Q: The target is a response regulatory domain-containing protein. How does the starting design, a 67-residue minibinder, sit on it?

Target: MLSKYKKVMLVDDNEVDLKINSKIISISKLFDETILCHSGEEGLSYLNKHIDDVANLPDFILLDIQMPEMDGFEFLEIYKKFPAVVKDKCLIAILSSTLDFGDIKKAEANPYVIKLLKKPLFPQELEKLLQKYLV

Starting binder: MSPTMRRFKRQLQIVLAALLEIAREALGELQRRQRLGMSRRAVREARSELGRYRRAAAGFRAALAQM

Computed backbone of the complex, before any changes:
């Protein structure tokens, strides 16, 4: 059984991709709230703000790799230093336009990443991940 | 086709329709910027955004064709 109220966070600097992915998530009916973060820094700031407020932490994070300033792997290096309460609550999938071999290896080696997905986001792929990982 | 697959197909159809509507709006904005003689950067930005919506729509169209 899924949790009562579920939140998903999108971390992506591209406004078009945020609009596309938020629309897809809305149509999927899998989440009750979508948190839009326009940079890795914004995503980390949100998580840091809610360390003591677990109900407002996202259940799932869709993380873009290719962002200026802080890419998705740099995000994950900072994320791993967060308190266990954050890391135990949030499930992270990487969502990328391209899947080169180096990115695949980095994602598969990262213990906080449950899946590497290719854009565009398909509702059925997202649903399968949630059924596997969210109770 | 199973009930689960019918639901996914319907979801893909709804996404495709939404993306095509957004792409029409993006095309209108590109045409507006061209008509007004806006900067090359502003026109290139609008064209790039239109292309992203169209590529996403094409992905969903291709997925539907395989169902």

A: Every structure and outcome discussed here is computed, not measured. The binder lays two helices on the target. The first runs across target residues K19, I20, K23, I24 and I27 and also reaches P123, Q124 and E127. The second covers the target from N14 to I24 and meets a loop at P120 and F122. Each design is compared with the template, the best design so far, and a mutation is carried forward only if it improves on that.

Q: Binder R52 lies against target N14 and V16 and forms a salt bridge with D17. What does R52K do?

A: It is predicted to destabilize the complex severely, leaving no reliable binding pose. Lysine keeps the charge, so arginine's longer reach and flat guanidinium group probably matter too.

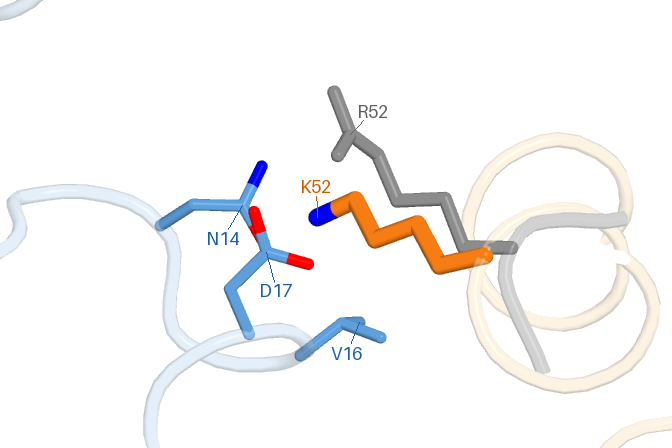
R52K overlaid on the template's pose, with the old side chain gray, the new one orange, and target N14, V16 and D17 blue. Dashes in these pictures mark polar contacts in a single prediction; only those that persist from model to model count as bonds in the text.

Q: Binder F60, in the second helix, contacts target I24, P120 and F122. What about F60Y?

A: Computed binding is essentially unchanged, so the template keeps F60. Tyrosine holds the same contacts and hydrogen-bonds to the backbone of target L121, while binder L12 gains contact with target F122. The cost of burying a hydroxyl may cancel those gains.

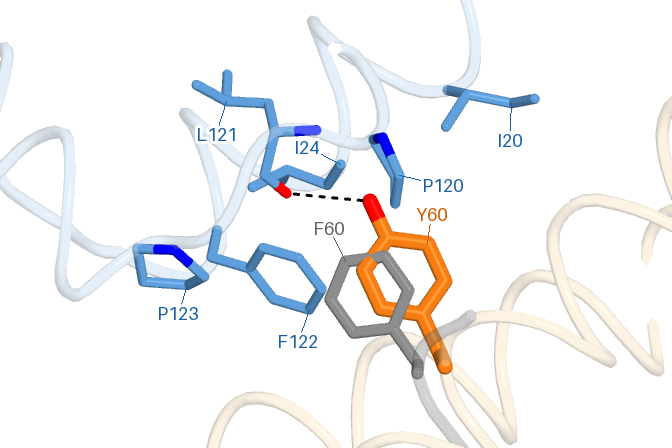
F60Y among target I24, P120, L121 and F122.

Q: In the first helix, V15 rests on target I24 and I27. How does V15F fare?

A: Computed binding goes down sharply, and the binder cannot be placed with confidence. The space against these isoleucines is probably too tight for a phenyl ring.

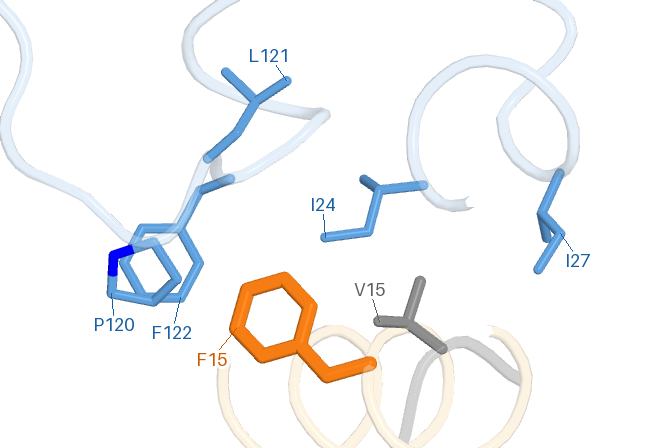
V15F beside target I24, I27 and the P120 to F122 loop.

Q: Suppose R52, the partner of target D17, is mutated to an aromatic residue, R52W?

A: A large drop in computed binding follows, with no dependable pose. Tryptophan cannot form the salt bridge, and together with the lysine result this suggests a need for both charge and shape.

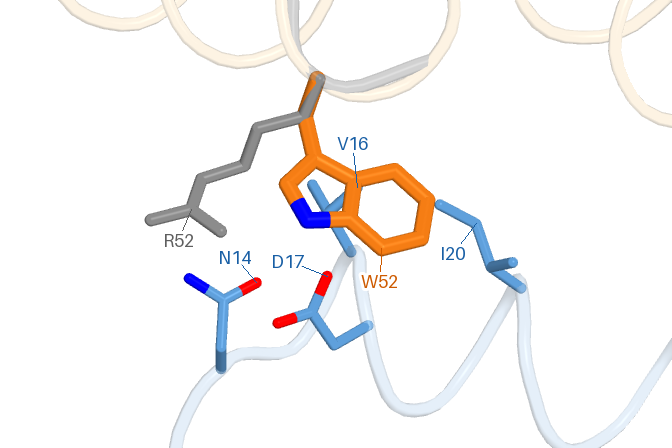
R52W superimposed on the template's pose near target N14, V16, D17 and I20.

Q: Binder L19 touches target I20. What happens with L19P?

A: Computed binding goes down. Proline still touches I20, but the binder shifts. Its F8 loses target Q124 and E127, its L12 moves from target P123 to F122, and its Q11 gains contact with target Q124, including a backbone hydrogen bond. Proline lacks a backbone NH and likely distorts the first helix.

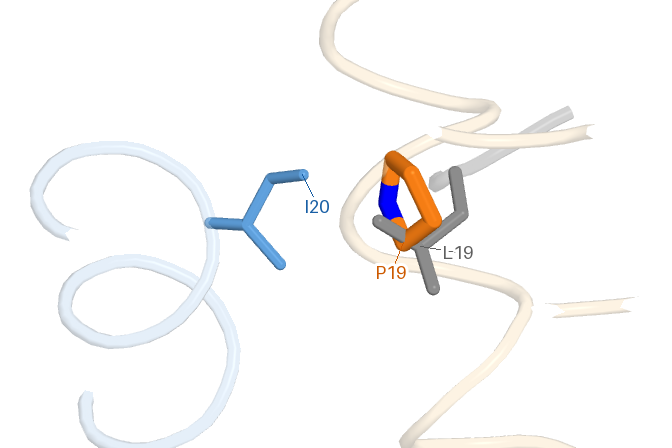
L19P next to target I20.

Q: And F8H, where the binder's phenylalanine lies along target Q124 and E127?

A: This mutation is predicted to destabilize the complex greatly, and no clear arrangement emerges. The smaller, more polar histidine may cover the nonpolar stems of those side chains poorly.

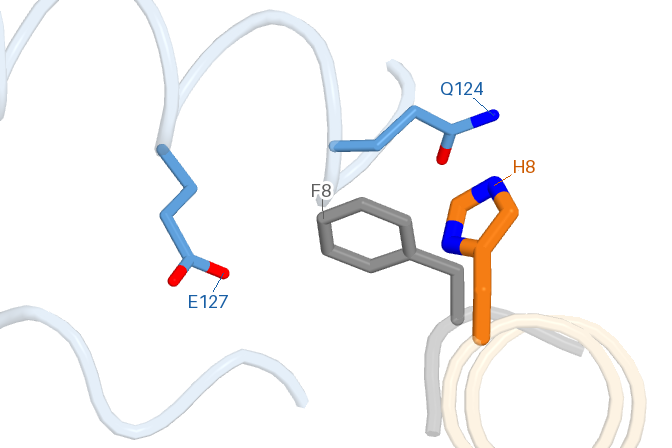
F8H placed on the template's pose, with target Q124 and E127.

Q: Binder L12 sits against target P123. What comes of L12K?

A: Computed binding goes far down, and the pose becomes uncertain. A likely cause is putting a charge against the nonpolar proline ring.

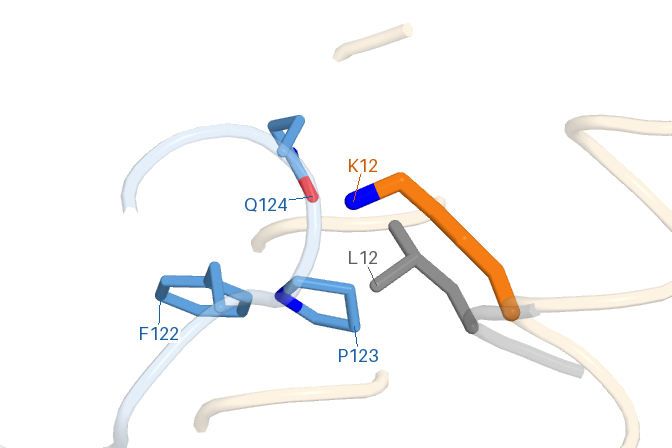
L12K overlaid on the template's pose beside target F122, P123 and Q124.

Q: What if F60L puts an aliphatic side chain where the ring meets target I24, P120 and F122?

A: Strong destabilization is predicted, without a trustworthy pose. Leucine is hydrophobic, but presumably lacks the broad face needed to span the target's helix and loop.

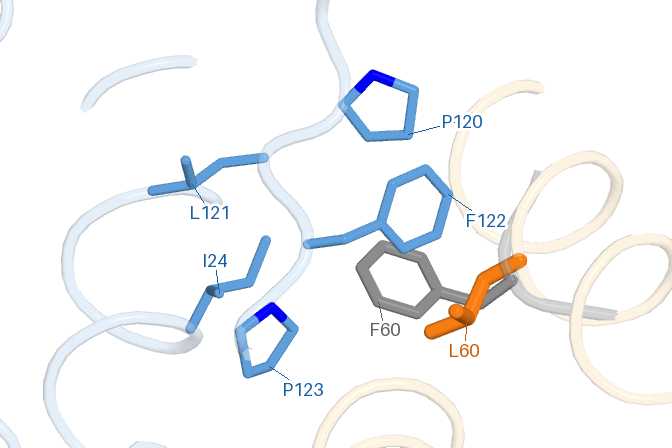
F60L in the template's pose, surrounded by target I24, P120 and F122.

Q: Binder G59 only grazes target F122. How does G59L do?

A: It sends computed binding steeply down, and the binder finds no convincing position. There may be no room for a bulky side chain so near the target loop.

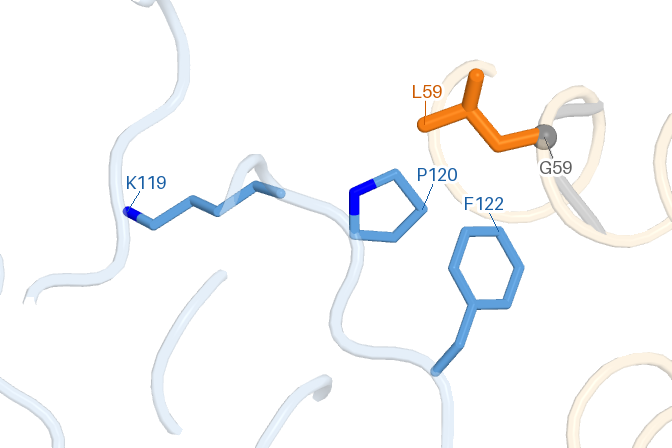
G59L superimposed on the template's pose near target K119, P120 and F122.

Q: Binder Q11 contacts target P123. What is the effect of Q11Y?

A: The complex is predicted to be much less stable, with its geometry unresolved. A rigid ring may crowd a spot that flexible glutamine can fit.

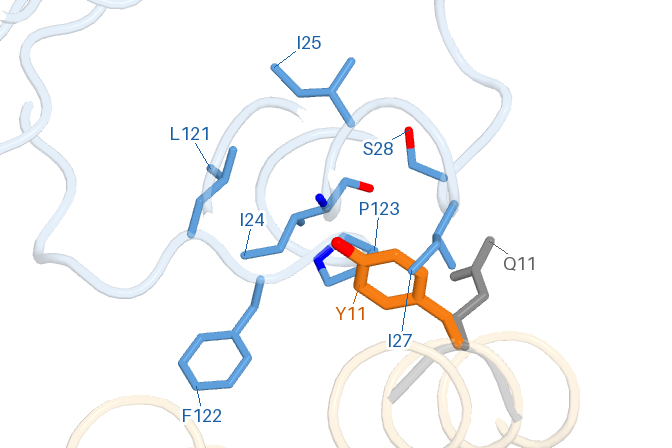
Q11Y set on the template's pose among target I24, I27, S28 and P123.

Q: Binder Y53 covers target V16, K19 and I20. What about Y53Q?

A: Computed binding goes down a long way, and no pose is well supported. Glutamine probably cannot replace the ring's cover of this largely nonpolar patch.

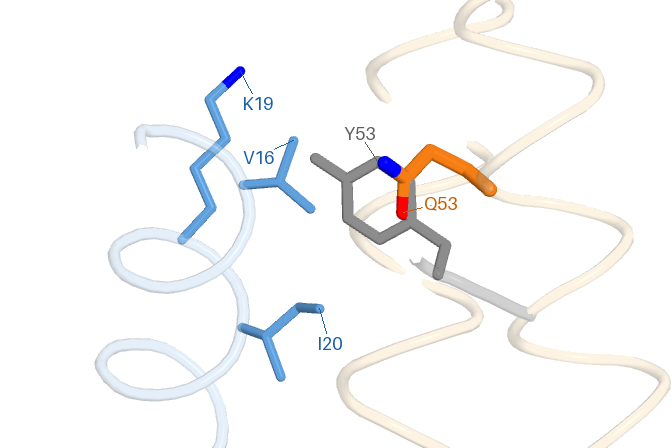
Y53Q facing target V16, K19 and I20.

Q: Back at the ring that touches target I24, P120 and F122, what does F60V give?

A: It is predicted to destabilize the complex heavily, with no reliable placement. Valine is smaller than leucine and less suited to a helix, and likely leaves this site underfilled as well.

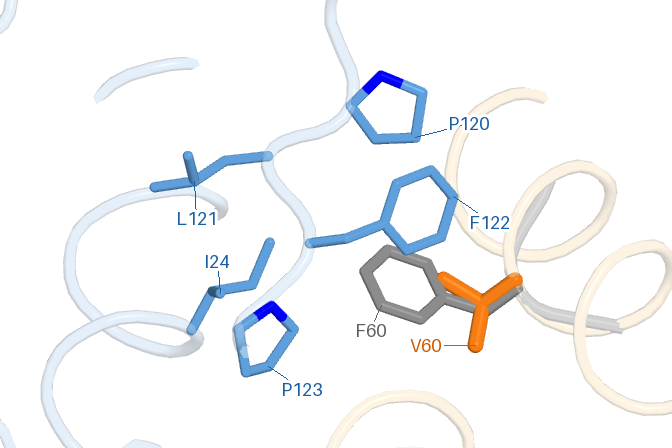
F60V overlaid on the template's pose, with target I24, P120 and F122.

Q: Binder E49 leans on target V16. What happens when E49D shortens it?

A: Computed binding goes up greatly, and this design becomes the template. Aspartate keeps the charge and still touches V16, so the contacts do not explain the gain.

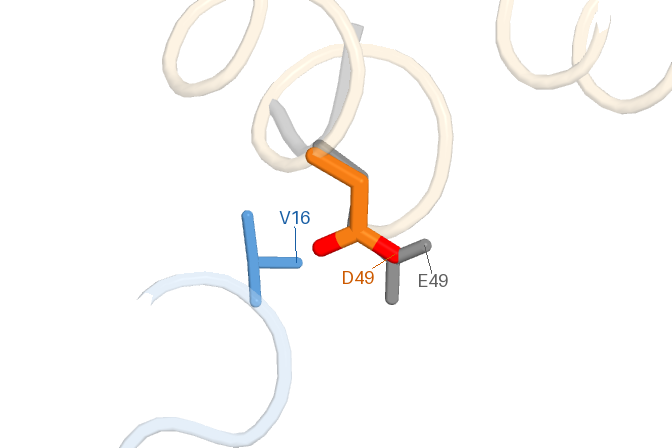
E49D beside target V16.

Q: With D49 in place, binder F60 touches target I24, P120, F122 and P123. How does F60Y fare here?

A: Here it is predicted to destabilize the complex strongly, so F60 stays. Tyrosine again bonds to the backbone of target L121, and binder L12 again reaches target F122. However, the ring loses P123, and binder A56 loses target I20. Accommodating the hydroxyl may disturb the second helix's seating in this template. A mutation that is neutral in one background can be costly in another.

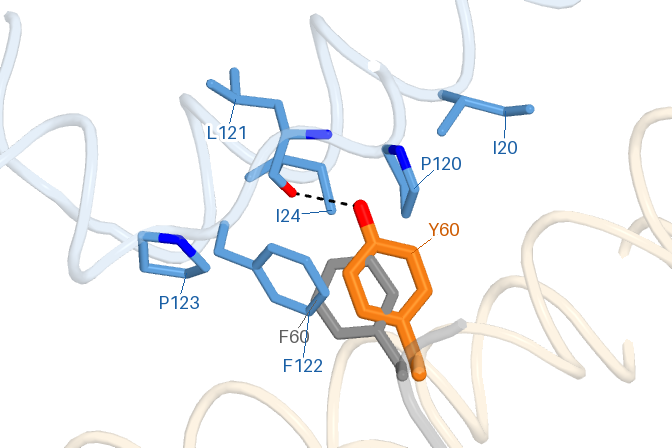
F60Y in the D49 design, with target I20, I24 and P120 through P123.

Q: Binder I14 rests on target I27. What does I14M change?

A: Computed binding holds about level, and I14 is retained. Methionine also touches I27, while binder F60 loses target P123. Either hydrophobic side chain seems adequate.

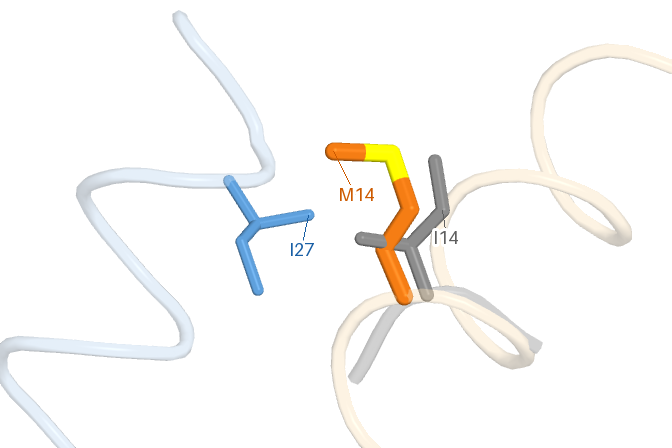
I14M next to target I27.

Q: Binder I22 touches target K19. What about I22W?

A: It is predicted to stabilize the complex, and W22 joins D49 in the template. Tryptophan contacts target K19, I20 and K23, and binder Q11 now touches target I27 and hydrogen-bonds to its backbone. The broad indole probably helps by covering the isoleucine and the lysines' hydrocarbon stems.

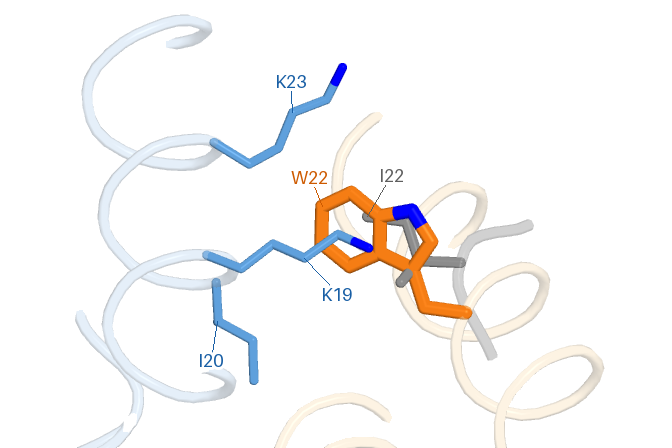
I22W with target K19, I20 and K23.

Q: Binder Y53 now lies on target V16 and I20. What does Y53F do?

A: There is little change in computed binding, so Y53 remains. Phenylalanine keeps both contacts. Set beside Y53Q, this suggests that the ring matters more than the hydroxyl.

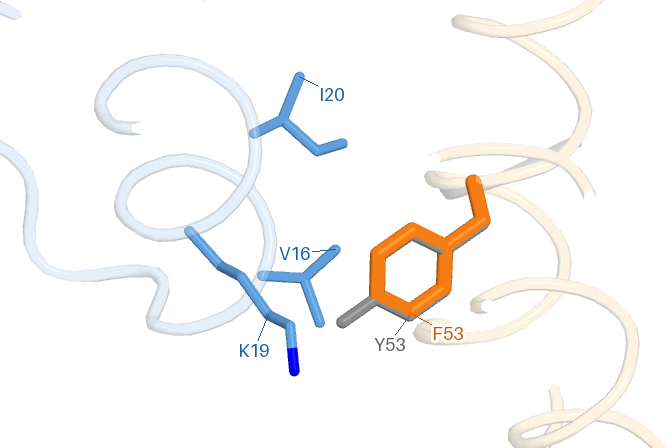
Y53F near target V16, K19 and I20.

Q: And A63S, where the binder's alanine meets target F122?

A: Predicted stability stays about the same, and the template keeps A63. Serine still touches F122, and binder R52 adds packing against target D17. The position seems to tolerate either small side chain.

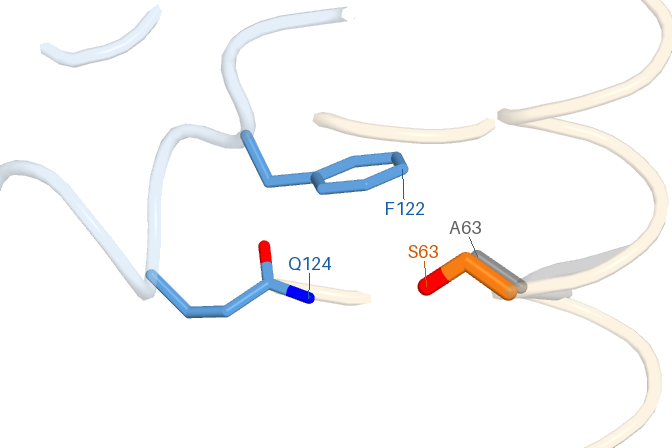
A63S beside target F122 and Q124.

Q: Which design comes out best overall?

A: The one carrying E49D and I22W. Its computed binding is far above that of the start, and its interface is predicted with confidence.

Final binder: MSPTMRRFKRQLQIVLAALLEWAREALGELQRRQRLGMSRRAVREARSDLGRYRRAAAGFRAALAQM

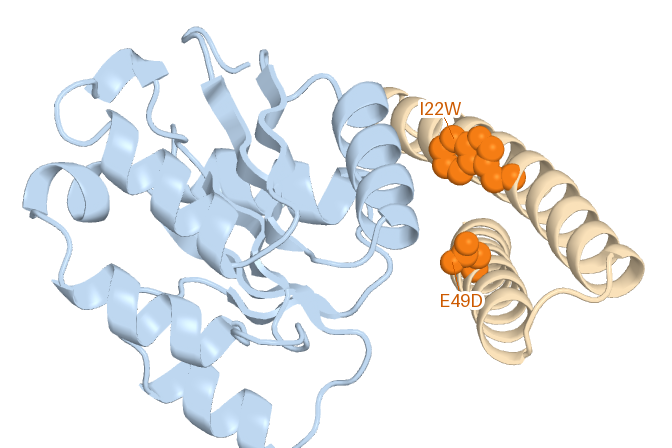
The final complex, with the target pale blue, the binder pale orange, and the side chains from E49D and I22W as orange spheres.

Q: What does this target want from a binder?

A: The predictions favor closely fitted nonpolar cover of target V16, I20, I24, I27 and the stretch from P120 to P123. On the binder's first helix, that means phenylalanine at 8, leucines at 12 and 19, a compact valine at 15 and a broad tryptophan at 22, with glutamine at 11 reaching the target backbone. On the second, they favor aspartate at 49, arginine at 52 paired with target D17, an aromatic ring at 53 and phenylalanine at 60. Binder positions 14 and 63 accept the conservative mutations tried.

They argue against extra bulk at binder positions 11, 15 and 59, histidine at 8, lysine at 12, proline at 19, lysine or tryptophan at 52, and glutamine at 53. At 60, smaller aliphatic side chains fare badly, and tyrosine's extra hydrogen bond brings no predicted benefit in one background and accompanies a large loss in the other.